The target was a bacterial addiction module antidote protein of the HigA family.

Target sequence: MNMHNPPHPGEFITEIYLEPNGISGRELAEKLGVAPSTLSRVLKGTSRVSPEMALRLSVALGRSPESWLAMQDAYDLWVARQHVDLLQVRKLAFA

Starting minibinder: SKYLYTNIEIQGEPGGPPLNFAFSVDAKDAKEVLDDIEESVEDEPKPNKELIKKAKEEILKIVEENPDIESLLVGILVEGGKLTIEIKAKKR

Co-folded model of the target and the binder:
């Protein structure tokens, strides 16, 4: 199934966890044990959630590391589907 | 703008791999997206299918009970028999 309009994890974190609880990005970065600039790029959607970040997010916010990575993959796949031309791609034949 | 935030956790029976869905949708289209999600898990073990069915019911109940909701950001997680639903709904 192609996910409908999936958010970048940064948007999900901001909208679901930070804003409702009055938590700043700087405060979250401190809890994650990462530089504020590192987290800022993820929250802005200019950097992917790495496996290390997914592990840190799972401890700080909940949800499994796999769920954070899946959210990133769904977003990336959605974006790629807007640009990638598949018409010239052919199925590989197997015996 | 006004927002409604909801966090729902429901314990069910364990069975099957973790399921994770996150999406933004206009309220008028929510049923279609949730129907697609339910269809996408048709081959999952029954415990996971039941939790996704429950997630659809809970989200649609929120939309029905709040006709002023314009759009929603929704997270659905099923892991170890636990359903988590996280919603930020934007009201008119």
């Amino acid at each position: 199934m192609n996910m409908h309009n999936p958010p970048h994890p940064g948007e999900f974190i901001t909208e679901i966890y930070l804003e409702p609880n009055g938590i700043s990005g700087r405060e979250l970065a401190e809890k994650l044990g990462v530089a504020p600039s590192t987290l800022s790029r993820v929250l802005k959607g200019t950097s992917r959630v790495s496996p290390e970040m997914a592990l840190r997010l799972s401890v700080a916010l909940g949800r499994s590391p796999e769920s954070w990575l899946a959210m990133q993959d769904a977003y990336d796949l959605w974006v790629a589907r807007q640009h990638v031309d598949l018409l010239q791609v052919r199925k590989l034949a197997f015996a | 703008s006004k927002y409604l935030y909801t966090n729902i956790e429901i314990q069910g029976e364990p069975g099957g791999p973790p399921l994770n869905f996150a999406f933004s949708v206009d309220a008028k289209d929510a049923k279609e997206v949730l129907d697609d999600i339910e269809e996408s898990v048709e081959d999952e073990p029954k415990p996971n299918k039941e939790l996704i069915k429950k997630a659809k019911e809970e989200i649609l109940k929120i939309v029905e009970e709040n006709p002023d909701i314009e759009s929603l950001l929704v997270g659905i997680l099923v892991e170890g028999g636990k359903l988590t639903i996280e919603i930020k709904a934007k009201k008119r």

Nothing here was measured: every structure and every effect on binding is a computed prediction.

The first mutant put phenylalanine in place of the binder's Ala22, a residue on strand 2 that nestled against the target's Pro7, Phe12 and Met71. Predicted binding was reduced. The ring reached the target's Arg63 but left Phe12, and the binder's Asn20 lost its hydrogen bond to the backbone of target Ser67, suggesting that the site was too tight for it.

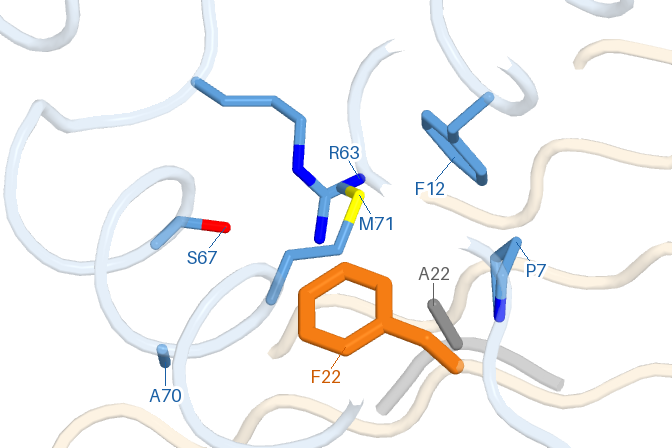
Phenylalanine (orange) in place of the binder's Ala22 (gray), with target residues in blue, including Pro7, Phe12, Arg63 and Met71. In every panel, a dashed line is a polar contact in that particular model; only those that persist from model to model count as bonds in the text.

Next came lysine in place of Asn20, also on strand 2, which hydrogen-bonded to the target's Arg63 and the backbone of Ser67. This was predicted to destabilize the complex severely. Lysine lay against the target's Glu66 and Ser67 but made neither bond. Asparagine's short amide can both donate and accept hydrogen bonds, a role probably beyond a long, positive side chain near an arginine.

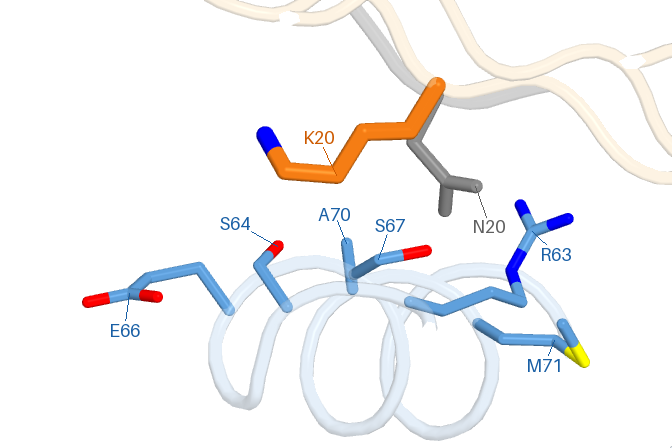
Lysine in place of Asn20, with the target's Arg63, Glu66 and Ser67.

Tryptophan in place of Ala22 again altered the contact with the target's Pro7, Phe12 and Met71. Predicted binding fell sharply. The indole kept those partners and added Ser67, Ala70 and Ala74, yet the binder's Asn20 again lost its bond to the Ser67 backbone. The extra contact apparently could not make up for crowding.

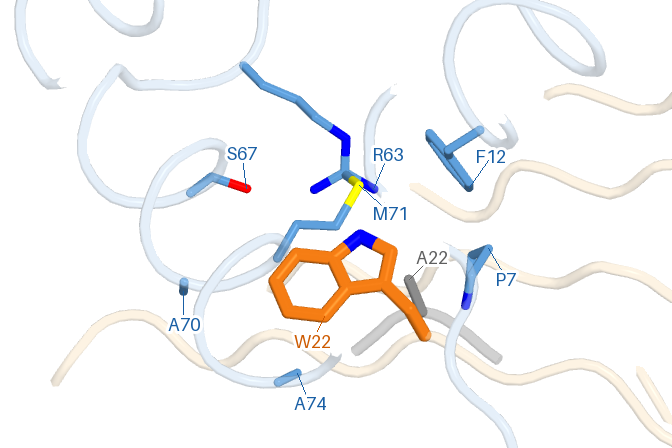
Tryptophan in place of Ala22, with target residues including Pro7, Phe12, Met71 and Ala74.

On strand 4, glutamine went in place of Glu86, which touched the target's Ile16, hydrogen-bonded to Tyr17 and formed a salt bridge with Arg63. The substitution was predicted to boost binding, and this mutant became the working design. Glutamine kept the Ile16 and Tyr17 contacts, held Arg63 through a hydrogen bond and also met the target's Phe12. A neutral amide is probably easier than a charge to bury beside such hydrophobic residues.

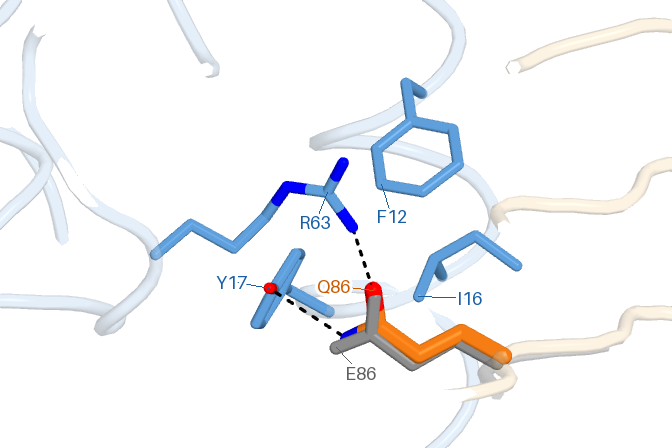
Glutamine in place of Glu86, with the target's Phe12, Ile16, Tyr17 and Arg63.

Methionine in place of Pro18 changed a binder loop residue that had no lasting contact with the target. Predicted binding improved, and the substitution was kept. Methionine settled against Glu66 and Ser67 on a target helix, so its longer, flexible side chain likely helped by widening the interface.

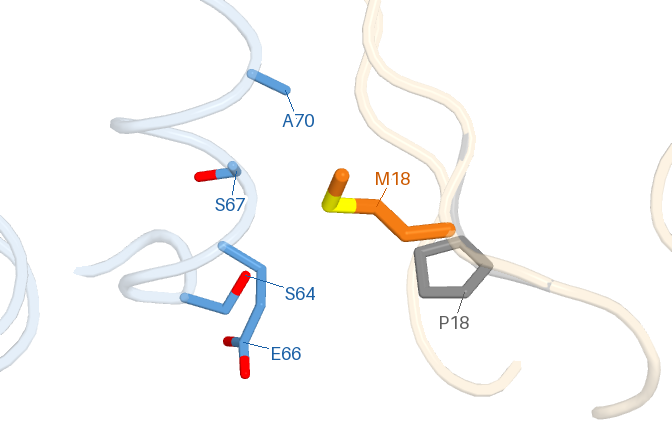
Methionine in place of Pro18, with the target's Ser64, Glu66, Ser67 and Ala70.

Back on strand 2, leucine was tried in place of Phe23, which rested on the target's Met3. This was predicted to diminish binding. Leucine still touched Met3, while the binder's Glu79 lost a hydrogen bond to the backbone of target Ser64 and sat near the target's similarly charged Glu66. The broad aromatic ring may have fitted Met3 better, though the contacts did not settle the cause.

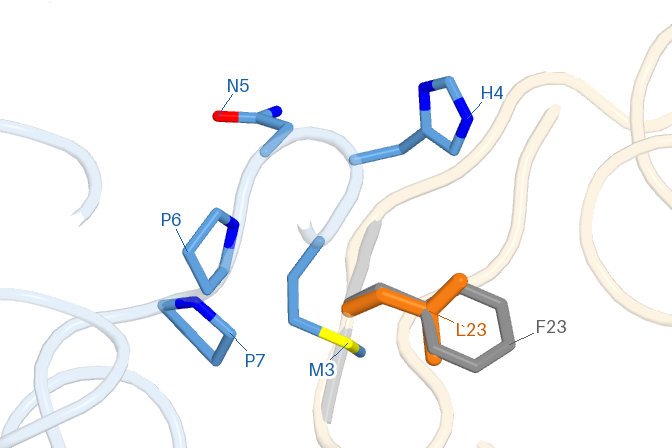
Leucine in place of Phe23, with the target's Met3 through Pro7.

Glutamine in place of Leu77 changed a strand 3 residue that leaned on the target's Arg63 and Ser67. Predicted binding was essentially unchanged, and leucine stayed. Glutamine kept both contacts and hydrogen-bonded to the target's Ser64 and Ser67, but the binder's Glu79 lost its own bonds to Ser64. Along with other small rearrangements, the gains and losses seemed to cancel.

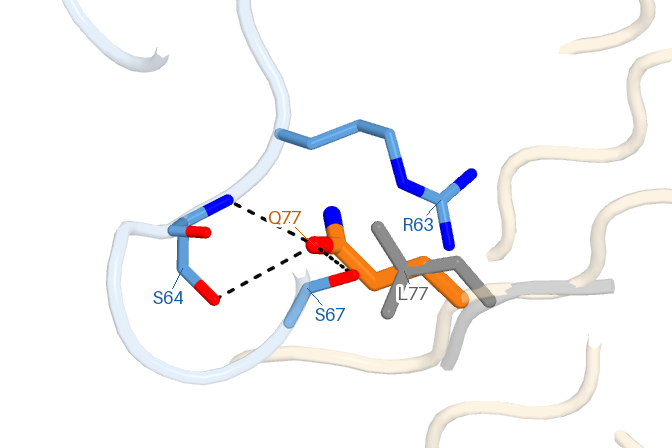
Glutamine in place of Leu77, with the target's Arg63, Ser64 and Ser67.

One position over, phenylalanine went in place of Ile76, which only grazed the target's Arg63. The substitution was predicted to destabilize the complex. A backbone hydrogen bond to Arg63 appeared, but the binder's Phe23 came off target Met3, and its Glu79 lost the bond to the target's Ser64 backbone. The larger ring may have disturbed the binder's own packing.

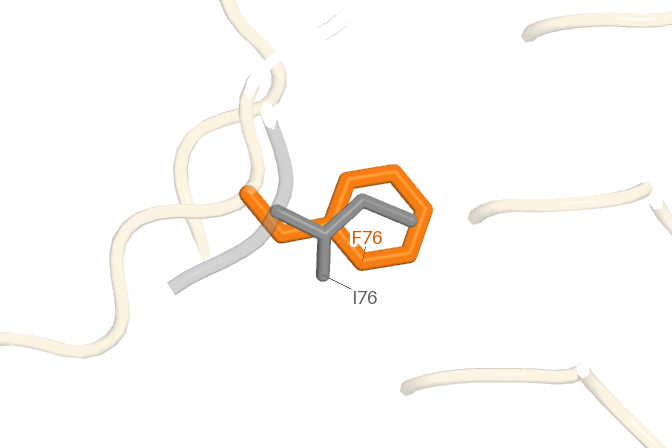
Phenylalanine in place of Ile76, with no target residue near enough to draw.

In the binder's first helix, valine in place of Ile37 shortened a side chain that lay against the target's Met1. Predicted binding held about level, and isoleucine was retained. Valine only brushed the target's Met1 and Met3, so a looser hydrophobic contact seemed tolerable here.

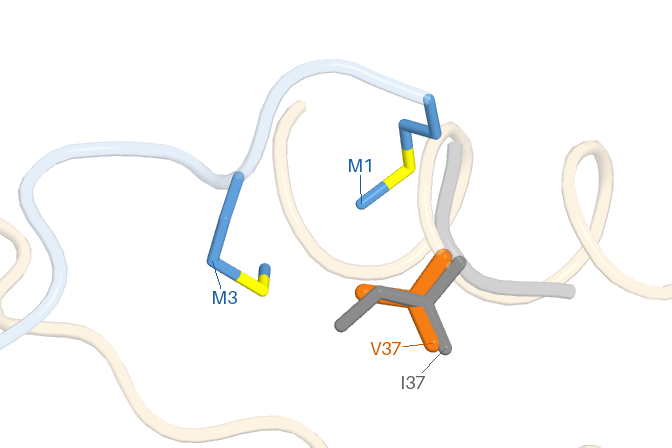
Valine in place of Ile37, with the target's Met1 and Met3.

Aspartate was then put in place of Tyr5, a strand 1 residue that sat on the target's Pro20. This made little difference to predicted binding and was not carried forward. Aspartate still touched Pro20, and the binder's Lys88 traded its salt bridge with target Glu15 for a hydrogen bond to that residue's backbone. The aromatic ring appeared dispensable in this design.

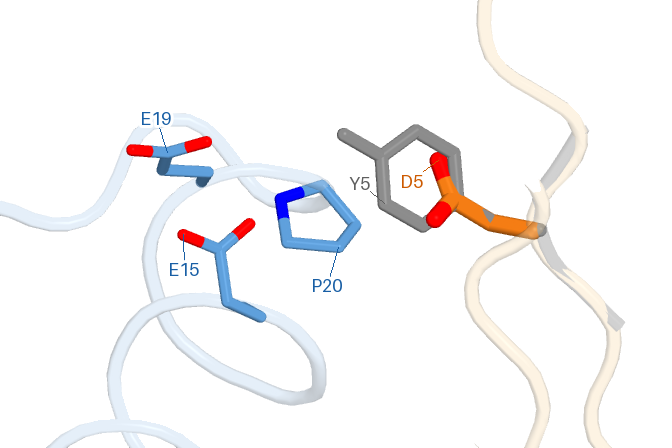
Aspartate in place of Tyr5, with the target's Glu15, Glu19 and Pro20.

Farther along strand 1 came asparagine in place of Glu9, which had no consistent partner on the target. Predicted binding was about the same, so the working design kept glutamate. Asparagine found no partner either, which probably explains why removing the charge mattered so little.

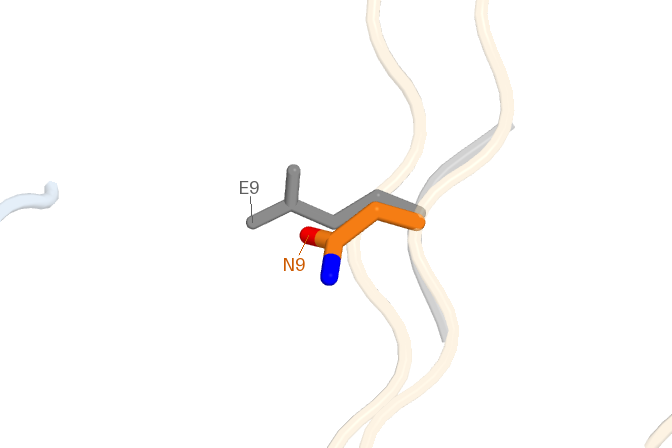
Asparagine in place of Glu9, with no target residue close enough to show.

Proline in place of Leu73 changed a strand 3 residue seated among the target's Pro7, Phe12, Glu15 and Ile16. Predicted binding was greatly reduced. The binder shifted on the target, leaving proline against target Met3. Its Ala22 parted from target Met71, and its Ser24 lost a backbone pairing with target Asn5. Proline lacks both leucine's reach and a backbone NH, so it likely emptied a hydrophobic site and distorted the sheet at once.

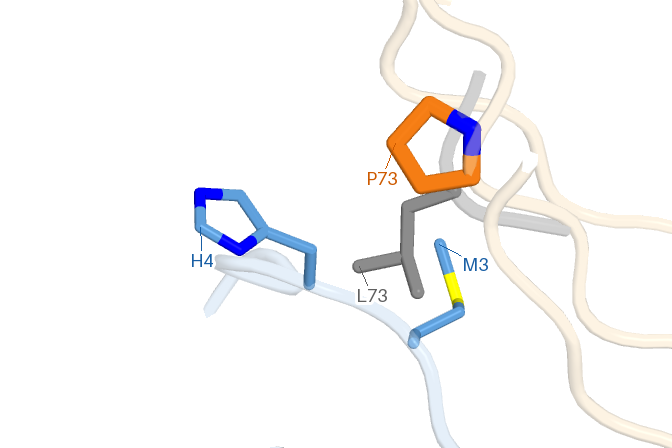
Proline in place of Leu73, with the earlier binder overlaid on the new pose and the target's Met3 and His4 shown.

The next mutant carried arginine in place of Ser24, the strand 2 residue whose backbone paired with that of the target's Asn5. It was predicted to stabilize the complex and became the working design. Arginine kept the pairing, added backbone hydrogen bonds to the target's His4 and Asn5, and formed salt bridges with Glu11 and Glu15. The binder's Tyr5 also gained a hydrogen bond to target Glu19. A long, positive side chain plausibly suited this acidic face of the target helix.

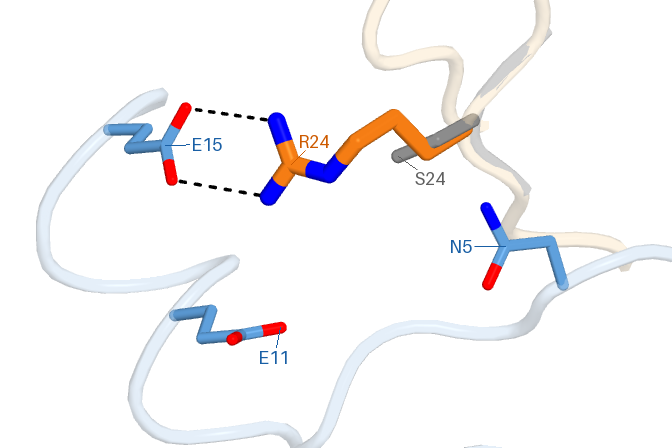
Arginine in place of Ser24, with the target's Asn5, Glu11 and Glu15.

Lysine was tried in place of Ile37, which by now touched both Met1 and Met3 of the target. This was predicted to diminish binding. Lysine made no lasting contact, the binder's Phe23 left Met3, and Arg24 lost its added bonds to target His4 and Asn5. Without a hydrophobic surface to rest on, the target's N-terminal segment probably loosened.

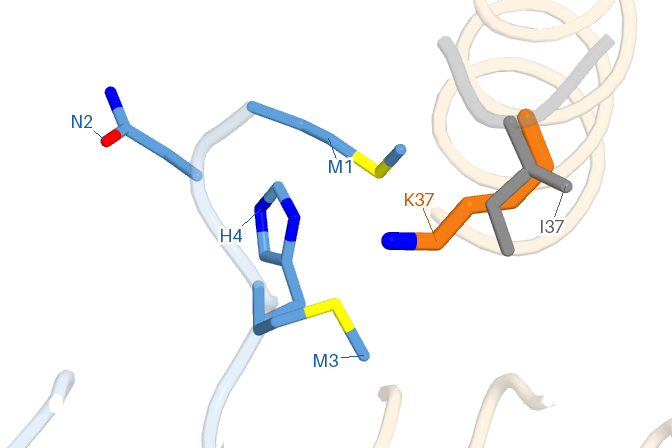
Lysine in place of Ile37, with the target's Met1 through His4.

Leucine in place of Glu79 changed a strand 3 residue that touched and hydrogen-bonded to the target's Ser64. Predicted binding hardly moved, and glutamate remained. Leucine only skimmed Ser64, and the binder's Asn20 switched its bond from the backbone of target Ser67 to the side chain. The Ser64 hydrogen bond therefore seemed to contribute little.

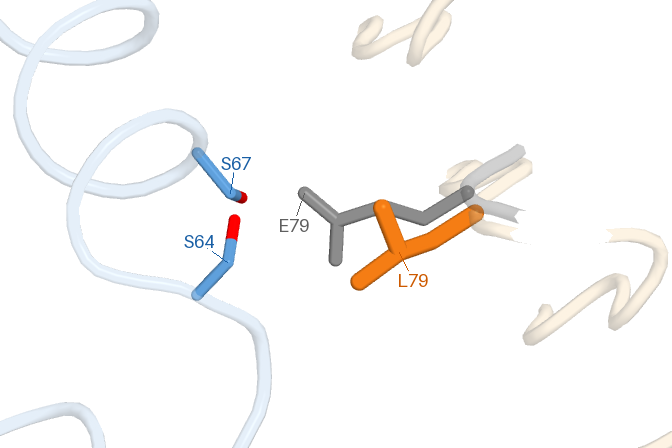
Leucine in place of Glu79, with the target's Ser64 and Ser67.

Leucine also went in place of Ala22, still tucked against the target's Pro7, Phe12 and Met71. Predicted binding was reduced. Leucine held those contacts, but the binder's Asn20 drew away from target Ser67 and Ala70, and its Phe21 from target Met3. As with the aromatic substitutions here, added bulk probably pried neighboring residues off the target.

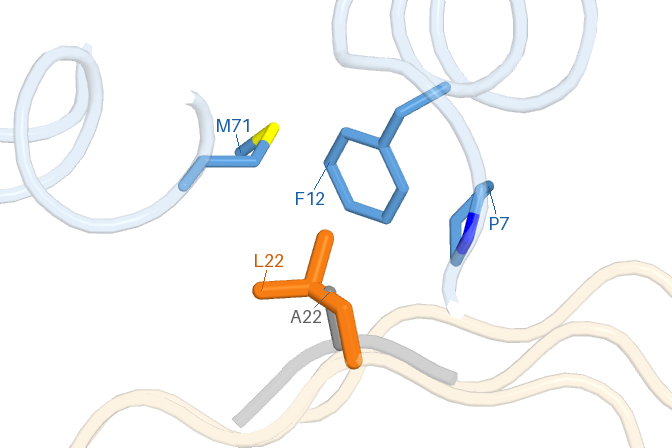
Leucine in place of Ala22, with the target's Pro7, Phe12 and Met71.

The best design combined glutamine in place of Glu86, methionine in place of Pro18 and arginine in place of Ser24. Its predicted binding was greatly improved over the start, and its interface was modelled with confidence.

Final sequence: SKYLYTNIEIQGEPGGPMLNFAFRVDAKDAKEVLDDIEESVEDEPKPNKELIKKAKEEILKIVEENPDIESLLVGILVEGGKLTIQIKAKKR

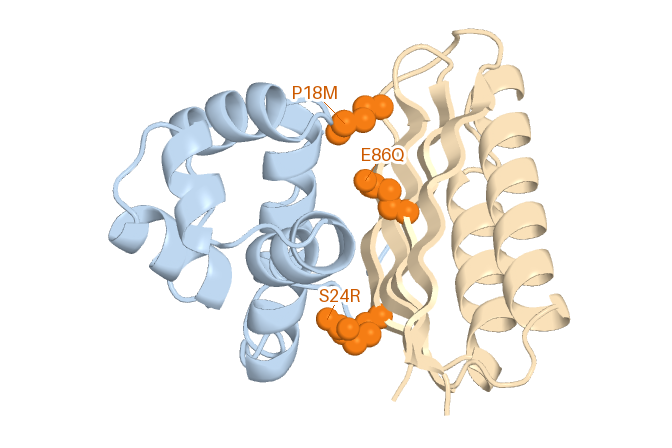
The whole final complex, with the target in pale blue, the binder in pale orange and the substituted side chains as orange spheres.

The predictions favored a binder that covered the target's hydrophobic patch of Pro7, Phe12, Ile16 and Met71 with closely fitting side chains: a small alanine at binder position 22 and a leucine at 73. Beside that patch, they favored neutral amides at 20 and 86 to hydrogen-bond with the target's Arg63, Ser67 and Tyr17, and a methionine at 18 to reach Glu66 and Ser67. The target's N-terminal segment was best held by phenylalanine at 23, a hydrophobic residue at 37 and backbone pairing at 24. Its acidic Glu11, Glu15 and Glu19 were met by the binder's positive Arg24 and Lys88.

Binder positions 5, 9, 77 and 79 each tolerated the one substitution tried there. The changes to avoid, according to the predictions, were bulk at 22, lysine at 20 or 37, proline at 73, leucine at 23 and phenylalanine at 76. New contacts tended to improve predicted binding when they left the neighboring ones intact.